A nanobody against a PqqD family protein

The surface covered on this target, a PqqD family protein from the Terrabacteria group, consists of a strand, its flanking loops and parts of two neighbouring helices. The binder is a 119-residue nanobody that meets it mainly through CDR3, its third complementarity-determining loop.

Target sequence: MKIKKGFVLRDVAGRSVVVATGAAAKKFRGMIMLNDTGKEIWIRLQKGMDQEEIIRSMAEDYEVSEEKVTADVQSLIGQMQENGFLEE

Starting nanobody: QLQLVESGGGLVQPGGSLRLSCEASGFTFSTYAMYWYRQAPGKQRELVAFIYSDGSTIYADSVKGRFTISRDNAKNTVYLQMNSLRPEDTAIYYCAKLDVYIFYTISYWGKGTPVTVSS

Predicted structure:
Amino acid sequence: MKIKKGFVLRDVAGRSVVVATGAAAKKFRGMIMLNDTGKEIWIRLQKGMDQEEIIRSMAEDYEVSEEKVTADVQSLIGQMQENGFLEE
Amino acid sequence: QLQLVESGGGLVQPGGSLRLSCEASGFTFSTYAMYWYRQAPGKQRELVAFIYSDGSTIYADSVKGRFTISRDNAKNTVYLQMNSLRPEDTAIYYCAKLDVYIFYTISYWGKGTPVTVSS
């Protein structure tokens, strides 16, 4: 599972913002603002991690149950798929 | 496919009026907040007006009392009535959809409709 090319994460005035560049900008006229949890999931997606790897990594890093992390990760990934940000 | 199509721009004299329209498709229009922003050449984009799904509105100070944002959920359309236009209102006007999620917020916008206020 992989974020489409051309999406760049930037830190703007203390907020995490994703913008489309190049060819992606022609298909996506918009921007994404992420809270801290969203940023952490986004970073792991950019590294090429799959859903299971993301869940395990975040559960370990934040010392929370895999059940709670699973719900958060599934929610964000589902929204990104619905909005066309992920490669199949 | 999400689409936002702005229209109604043009050339108008100072003090004149224009009504911009934005027809939306590809999503459940009535449940989303919508807004207009504008961008003049070489300038940063500026929020103009915002309308929530319940019809409540917010305006930039620069347009309060002159511009009115409205929506018609039956027609999937957002409007911007612009009165008492000034040369500094010259810009490309973009209609935008705002999606708010637990972890992130997304904005989408159309191609824009140009407005020129000039004698």

All structures and binding changes here are computed, and none has been checked by measurement. Residues are numbered sequentially along each chain, not by an antibody scheme. Each trial makes one mutation in the parent, the best binder so far.

1. Y108→T shortens a CDR3 tyrosine that rests on target F28 and N83 and hydrogen-bonds to the latter. The prediction places Y108→T level with the parent, which is retained. Threonine only grazes target F28, R29 and G30, so the tyrosine's contacts seem dispensable in this setting.

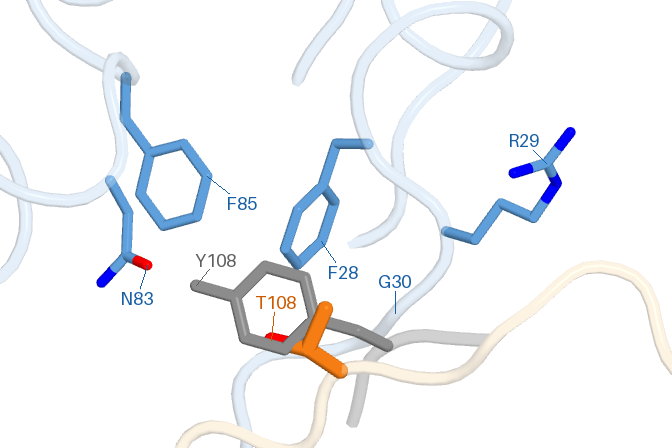
Y108→T, with the old side chain gray, the new one orange, and target F28, R29, G30, N83 and F85 blue. Dashes in these pictures mark polar contacts in a single prediction; only those that persist from model to model count as bonds in the text.

2. F103→K replaces a CDR3 ring that lies against target helix residues T37, G38, D72, S75 and L76, while its backbone pairs with that of target N35. The modelled complex is likely looser than the parent's, and F103 stays. Lysine cannot be placed reliably. A possible attraction to D72 apparently does not repay the loss of the ring.

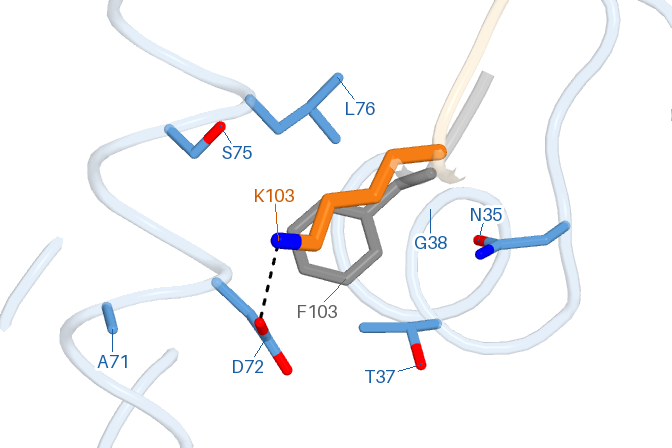
F103→K beside target N35, T37, D72 and L76.

3. F103→H exchanges the same phenylalanine, packed against the target's helices, for a smaller, polar ring. With histidine present, predicted binding appears enhanced, and this variant becomes the parent. H103 keeps the backbone bond, adds hydrogen bonds to target N35 and D72, and packs against both and T37. Binder Y104 also gains contact with target M80. Histidine probably suits this polar patch because its ring nitrogens can hydrogen-bond where phenylalanine offers only packing.

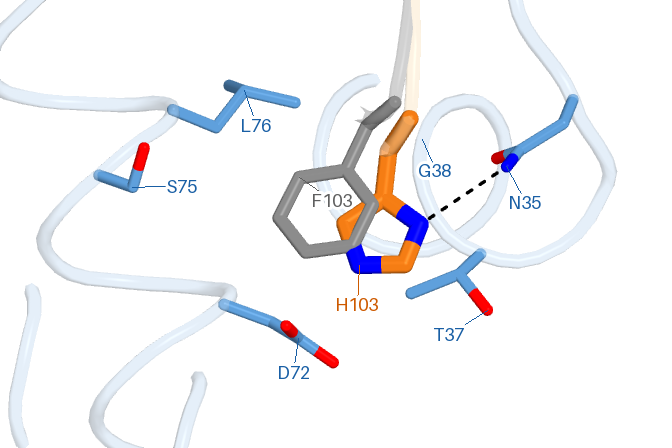
F103→H among target N35, T37, D72 and L76.

4. I106→L moves the branch point of a CDR3 side chain that touches target F28, I32 and F85. Predicted engagement of the target wanes, so isoleucine is kept. Leucine still reaches F28 and F85 but loses I32. The two side chains are isomers, which suggests that this hydrophobic cluster is sensitive to shape.

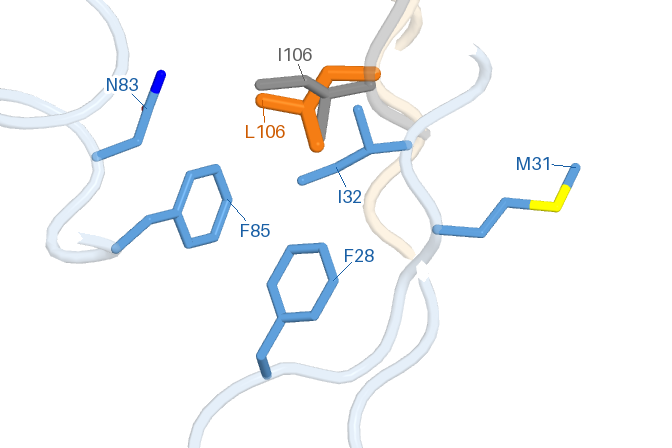
I106→L near target F28, I32 and F85.

5. S107→D puts a negative charge on a CDR3 residue whose backbone pairs with M31 in the target's strand. The aspartate variant is a weaker predicted binder than the parent and is dropped. The backbone bond survives, but binder Y104 loses target M80. The carboxylate finds no partner and may pay for shedding water with nothing in return.

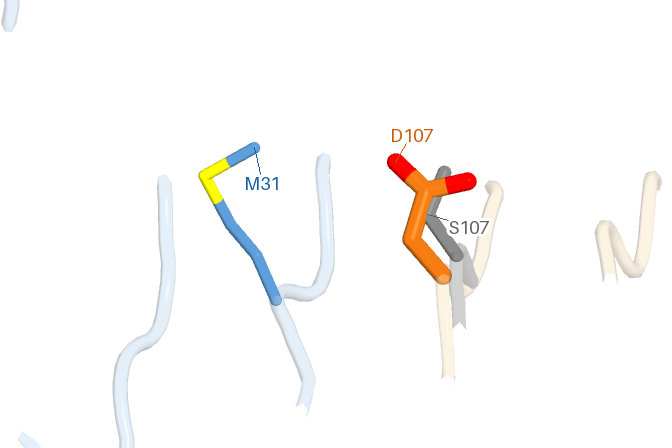
S107→D next to target M31.

6. Y101→I removes a CDR3 tyrosine that leans on the target's helix residue Q79 and hydrogen-bonds to it. Set against the parent, the variant is predicted to bind far more weakly, and Y101 stays. No dependable model of the new contacts emerges. Isoleucine is shorter and has neither ring nor hydroxyl, and any of these differences could matter.

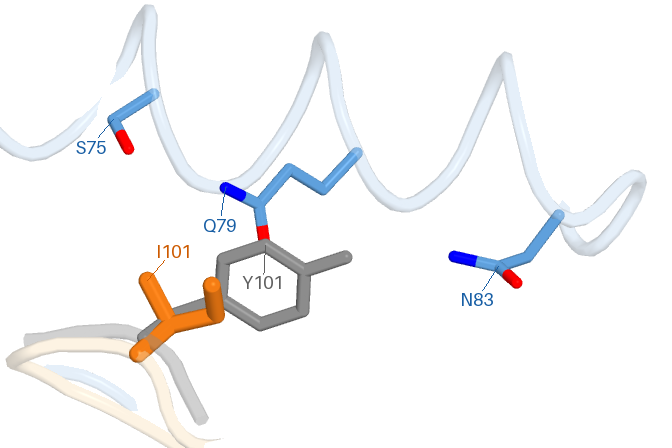
Y101→I with target S75, Q79 and N83.

7. Y108→D places a short acid where the parent's tyrosine touches target F28 and hydrogen-bonds to N83. The calculation puts this variant far below the parent, and it is discarded. Its bound arrangement is uncertain. Since threonine is tolerated in the starting design, ring loss alone is an unlikely cause, and a charge beside the target's F28 may be the greater problem.

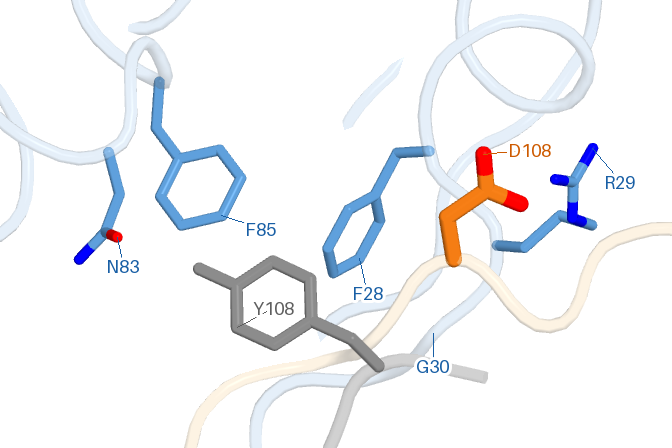
Y108→D laid onto the earlier design's pose, with target F28, R29, N83 and F85.

8. Y108→L offers a nonpolar side chain in place of that tyrosine and its contacts with target F28 and N83. The resulting complex is expected to be looser than the parent's, so tyrosine remains. The modelling cannot settle where leucine sits. Hydrophobicity alone seems insufficient. Tyrosine and threonine share a hydroxyl, but the contacts do not establish that as the explanation.

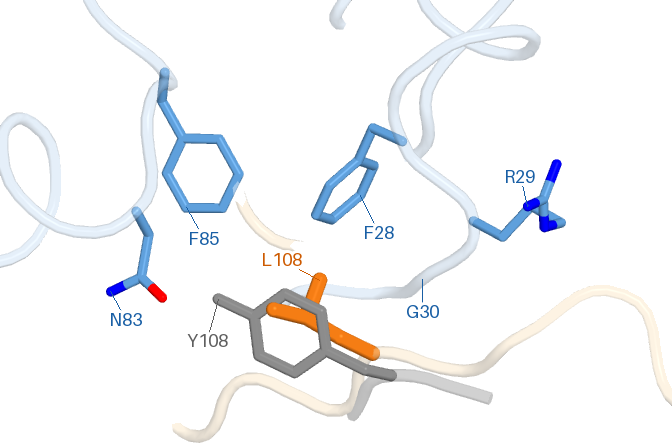
Y108→L beside target F28, R29, N83 and F85.

9. H103→W enlarges the ring that hydrogen-bonds to target N35 and D72 and touches T37. With tryptophan in place, computed binding appears diminished, and histidine is retained. There is no trustworthy structure to inspect, but the double ring may be too bulky to reproduce histidine's polar contacts.

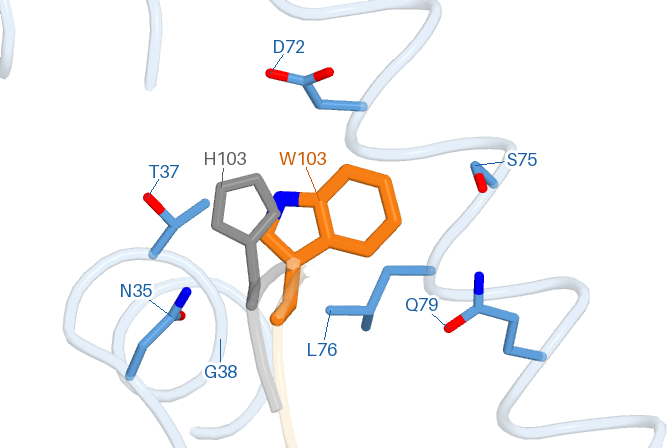
H103→W among target N35, T37, D72 and L76.

10. Y101→P substitutes proline for the tyrosine that packs against and hydrogen-bonds to target Q79. Predicted engagement falls sharply, and the parent stands. The variant's position on the target is unresolved. Like isoleucine, proline lacks the aromatic ring and hydroxyl, and its constrained backbone may also distort CDR3.

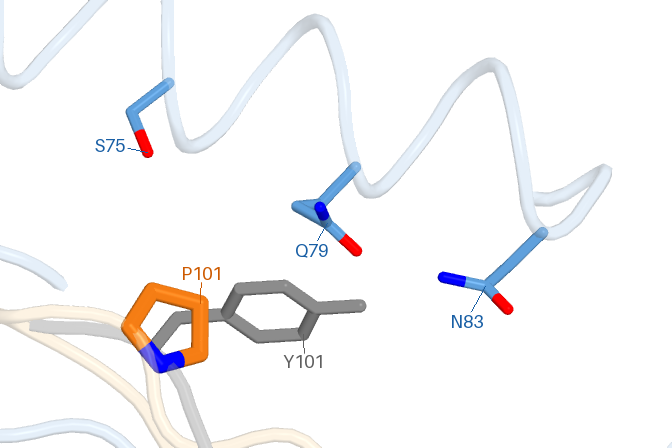
Y101→P near target S75, Q79 and N83.

11. T105→I makes a CDR3 residue larger and nonpolar where its backbone pairs with M33 of the target's strand. The binder with isoleucine is a weaker candidate by prediction and is set aside. The pairing persists, but isoleucine adds no packing, and binder Y104 loses target M80. The extra bulk may nudge that neighbouring ring out of position.

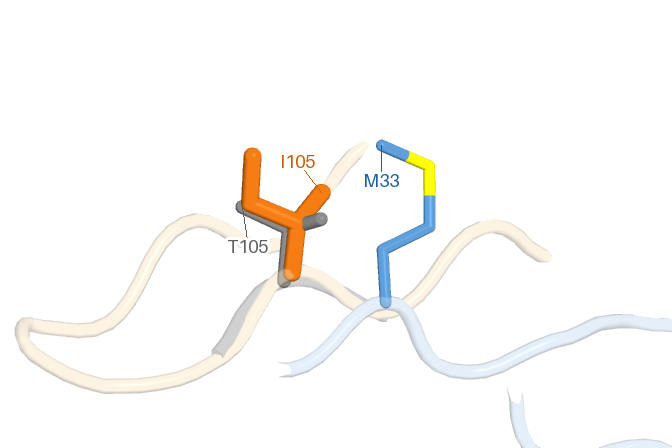
T105→I next to target M33.

12. Y104→F removes the hydroxyl from a CDR3 ring lying between the target's strand (I32, L34) and a helix (L76, Q79, M80). Compared with the parent, the variant is predicted to bind more tightly, and it is carried forward. Phenylalanine touches the same residues, while binder I106 gains contact with target N83. This largely hydrophobic pocket probably prefers a ring that does not bury an unpaired hydroxyl.

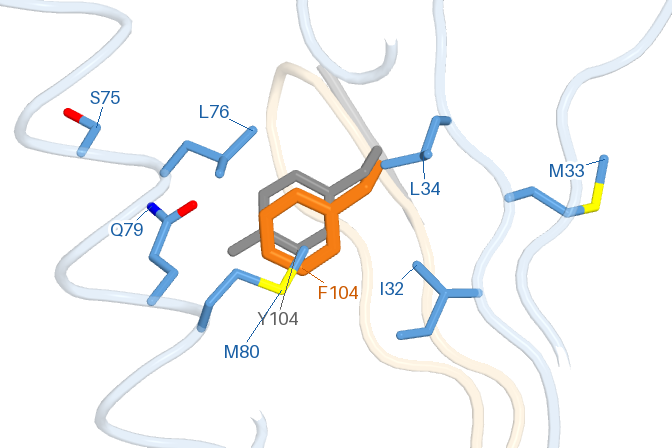
Y104→F among target I32, L34, L76, Q79 and M80.

13. I102→W enlarges a CDR3 residue whose contact is a backbone hydrogen bond with target N35. The prediction ranks I102→W below the parent, so isoleucine stays. Tryptophan keeps that bond and adds nothing, and the contacts do not explain the decline.

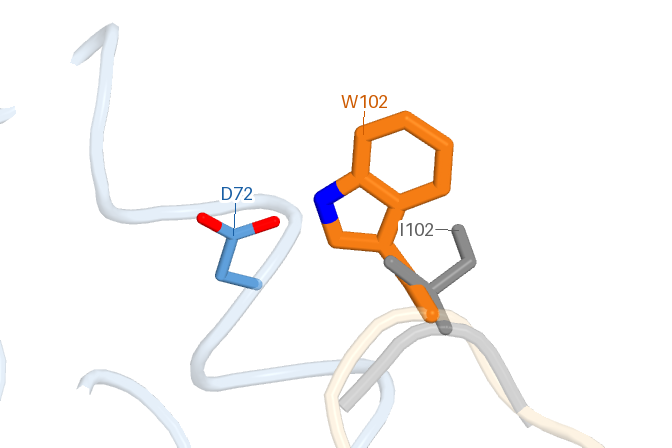
I102→W with target D72.

14. Y101→E replaces the tyrosine, which in the current parent rests on target Q79 and hydrogen-bonds to N83. The modelled complex is likely much looser than the parent's, and the mutation is rejected. Glutamate touches and hydrogen-bonds to Q79, but the N83 bond is gone. Binder F104 also loses target M80, and binder I106 loses target N83. Taken with isoleucine and proline, this suggests that tyrosine helps seat the loop in a way that a hydrogen bond alone cannot.

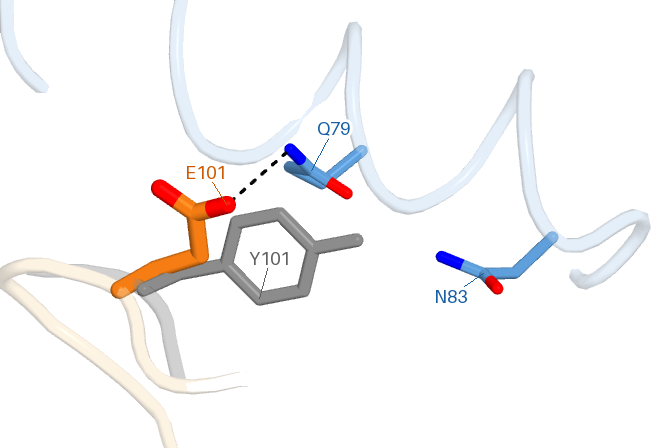
Y101→E beside target Q79 and N83.

15. S107→F puts an aromatic ring where serine contributes only backbone pairing with target M31. In the presence of phenylalanine, predicted binding appears stronger, and the variant becomes the parent. F107 preserves the pairing and lies against target M31 and M33. Alternate side chains of a strand point the same way, so these methionines probably form a nonpolar platform that suits a ring and offers little to serine or aspartate.

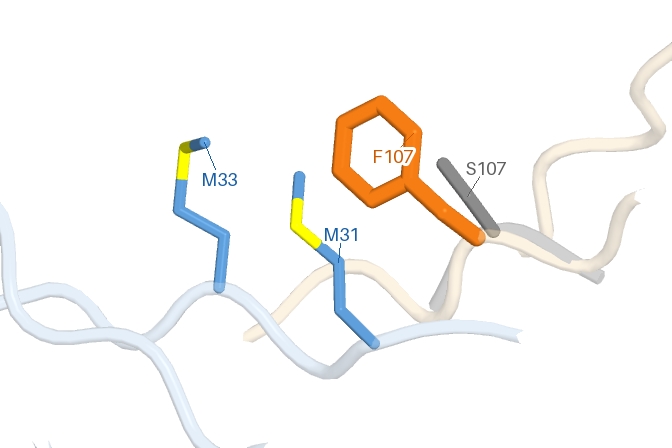
S107→F with target M31 and M33.

16. H103→S shrinks the residue that hydrogen-bonds to target N35 and D72 and packs against both and T37. Computed engagement weakens, and histidine is kept. Serine retains the backbone pairing, the D72 bond and packing against T37 and D72, but loses the other N35 contacts. Binder Y101 switches its hydrogen bond from target N83 to Q79, binder F104 trades target M80 for S75, and binder I106 loses target N83. Histidine's advantage plausibly comes from bridging N35 and D72.

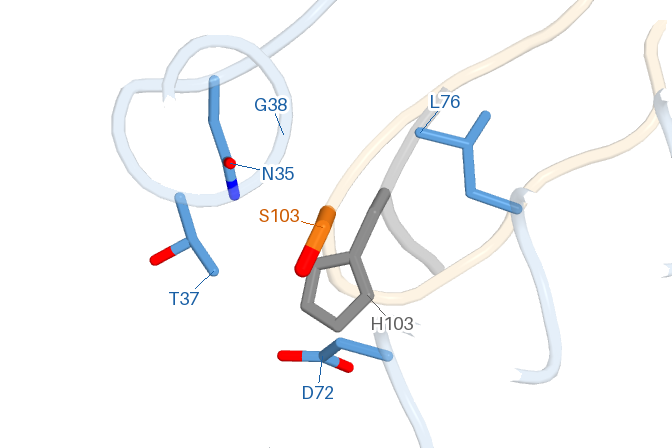
H103→S among target N35, T37, D72 and L76.

The best design overall comes from trial 15 and combines F103→H, Y104→F and S107→F. It is predicted to bind far better than the starting nanobody, and its interface is modelled with confidence.

Final nanobody: QLQLVESGGGLVQPGGSLRLSCEASGFTFSTYAMYWYRQAPGKQRELVAFIYSDGSTIYADSVKGRFTISRDNAKNTVYLQMNSLRPEDTAIYYCAKLDVYIHFTIFYWGKGTPVTVSS

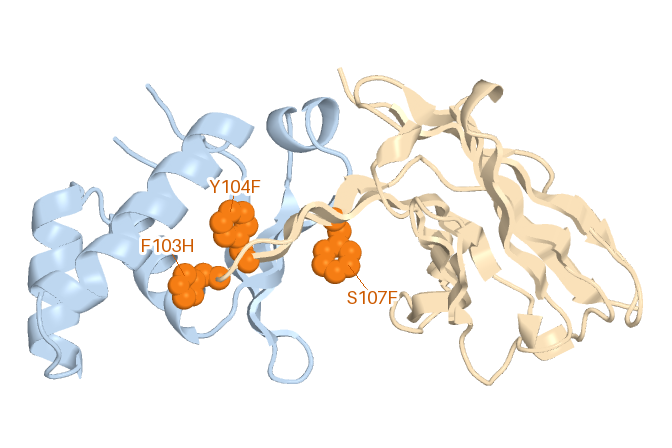
The whole final complex, with the target pale blue, the binder pale orange and the side chains that differ from the start as orange spheres.

The predictions favor a binder that runs alongside the target's strand, with the backbones of binder residues 103, 105, 107 and framework W109 bonded to those of target N35, M33, M31 and R29, respectively. On this frame they favor nonpolar side chains facing nonpolar surfaces: phenylalanine at 104 in the pocket between strand and helix, isoleucine at 106 against target F28, I32 and F85, and phenylalanine at 107 over the methionines. The polar patches are best served by rings that can hydrogen-bond, with histidine at 103 for target N35 and D72, and tyrosine at 101 for target Q79 and N83. Binder position 108 keeps tyrosine against target F28, though threonine does about as well in the starting design.

The largest predicted penalties in the binder come from isoleucine, proline or glutamate at 101 and aspartate at 108. The predictions also argue against lysine, tryptophan or serine at 103, leucine at 106 or 108, aspartate at 107, and added bulk at 102 or 105, where the larger side chains tried find nothing new to touch.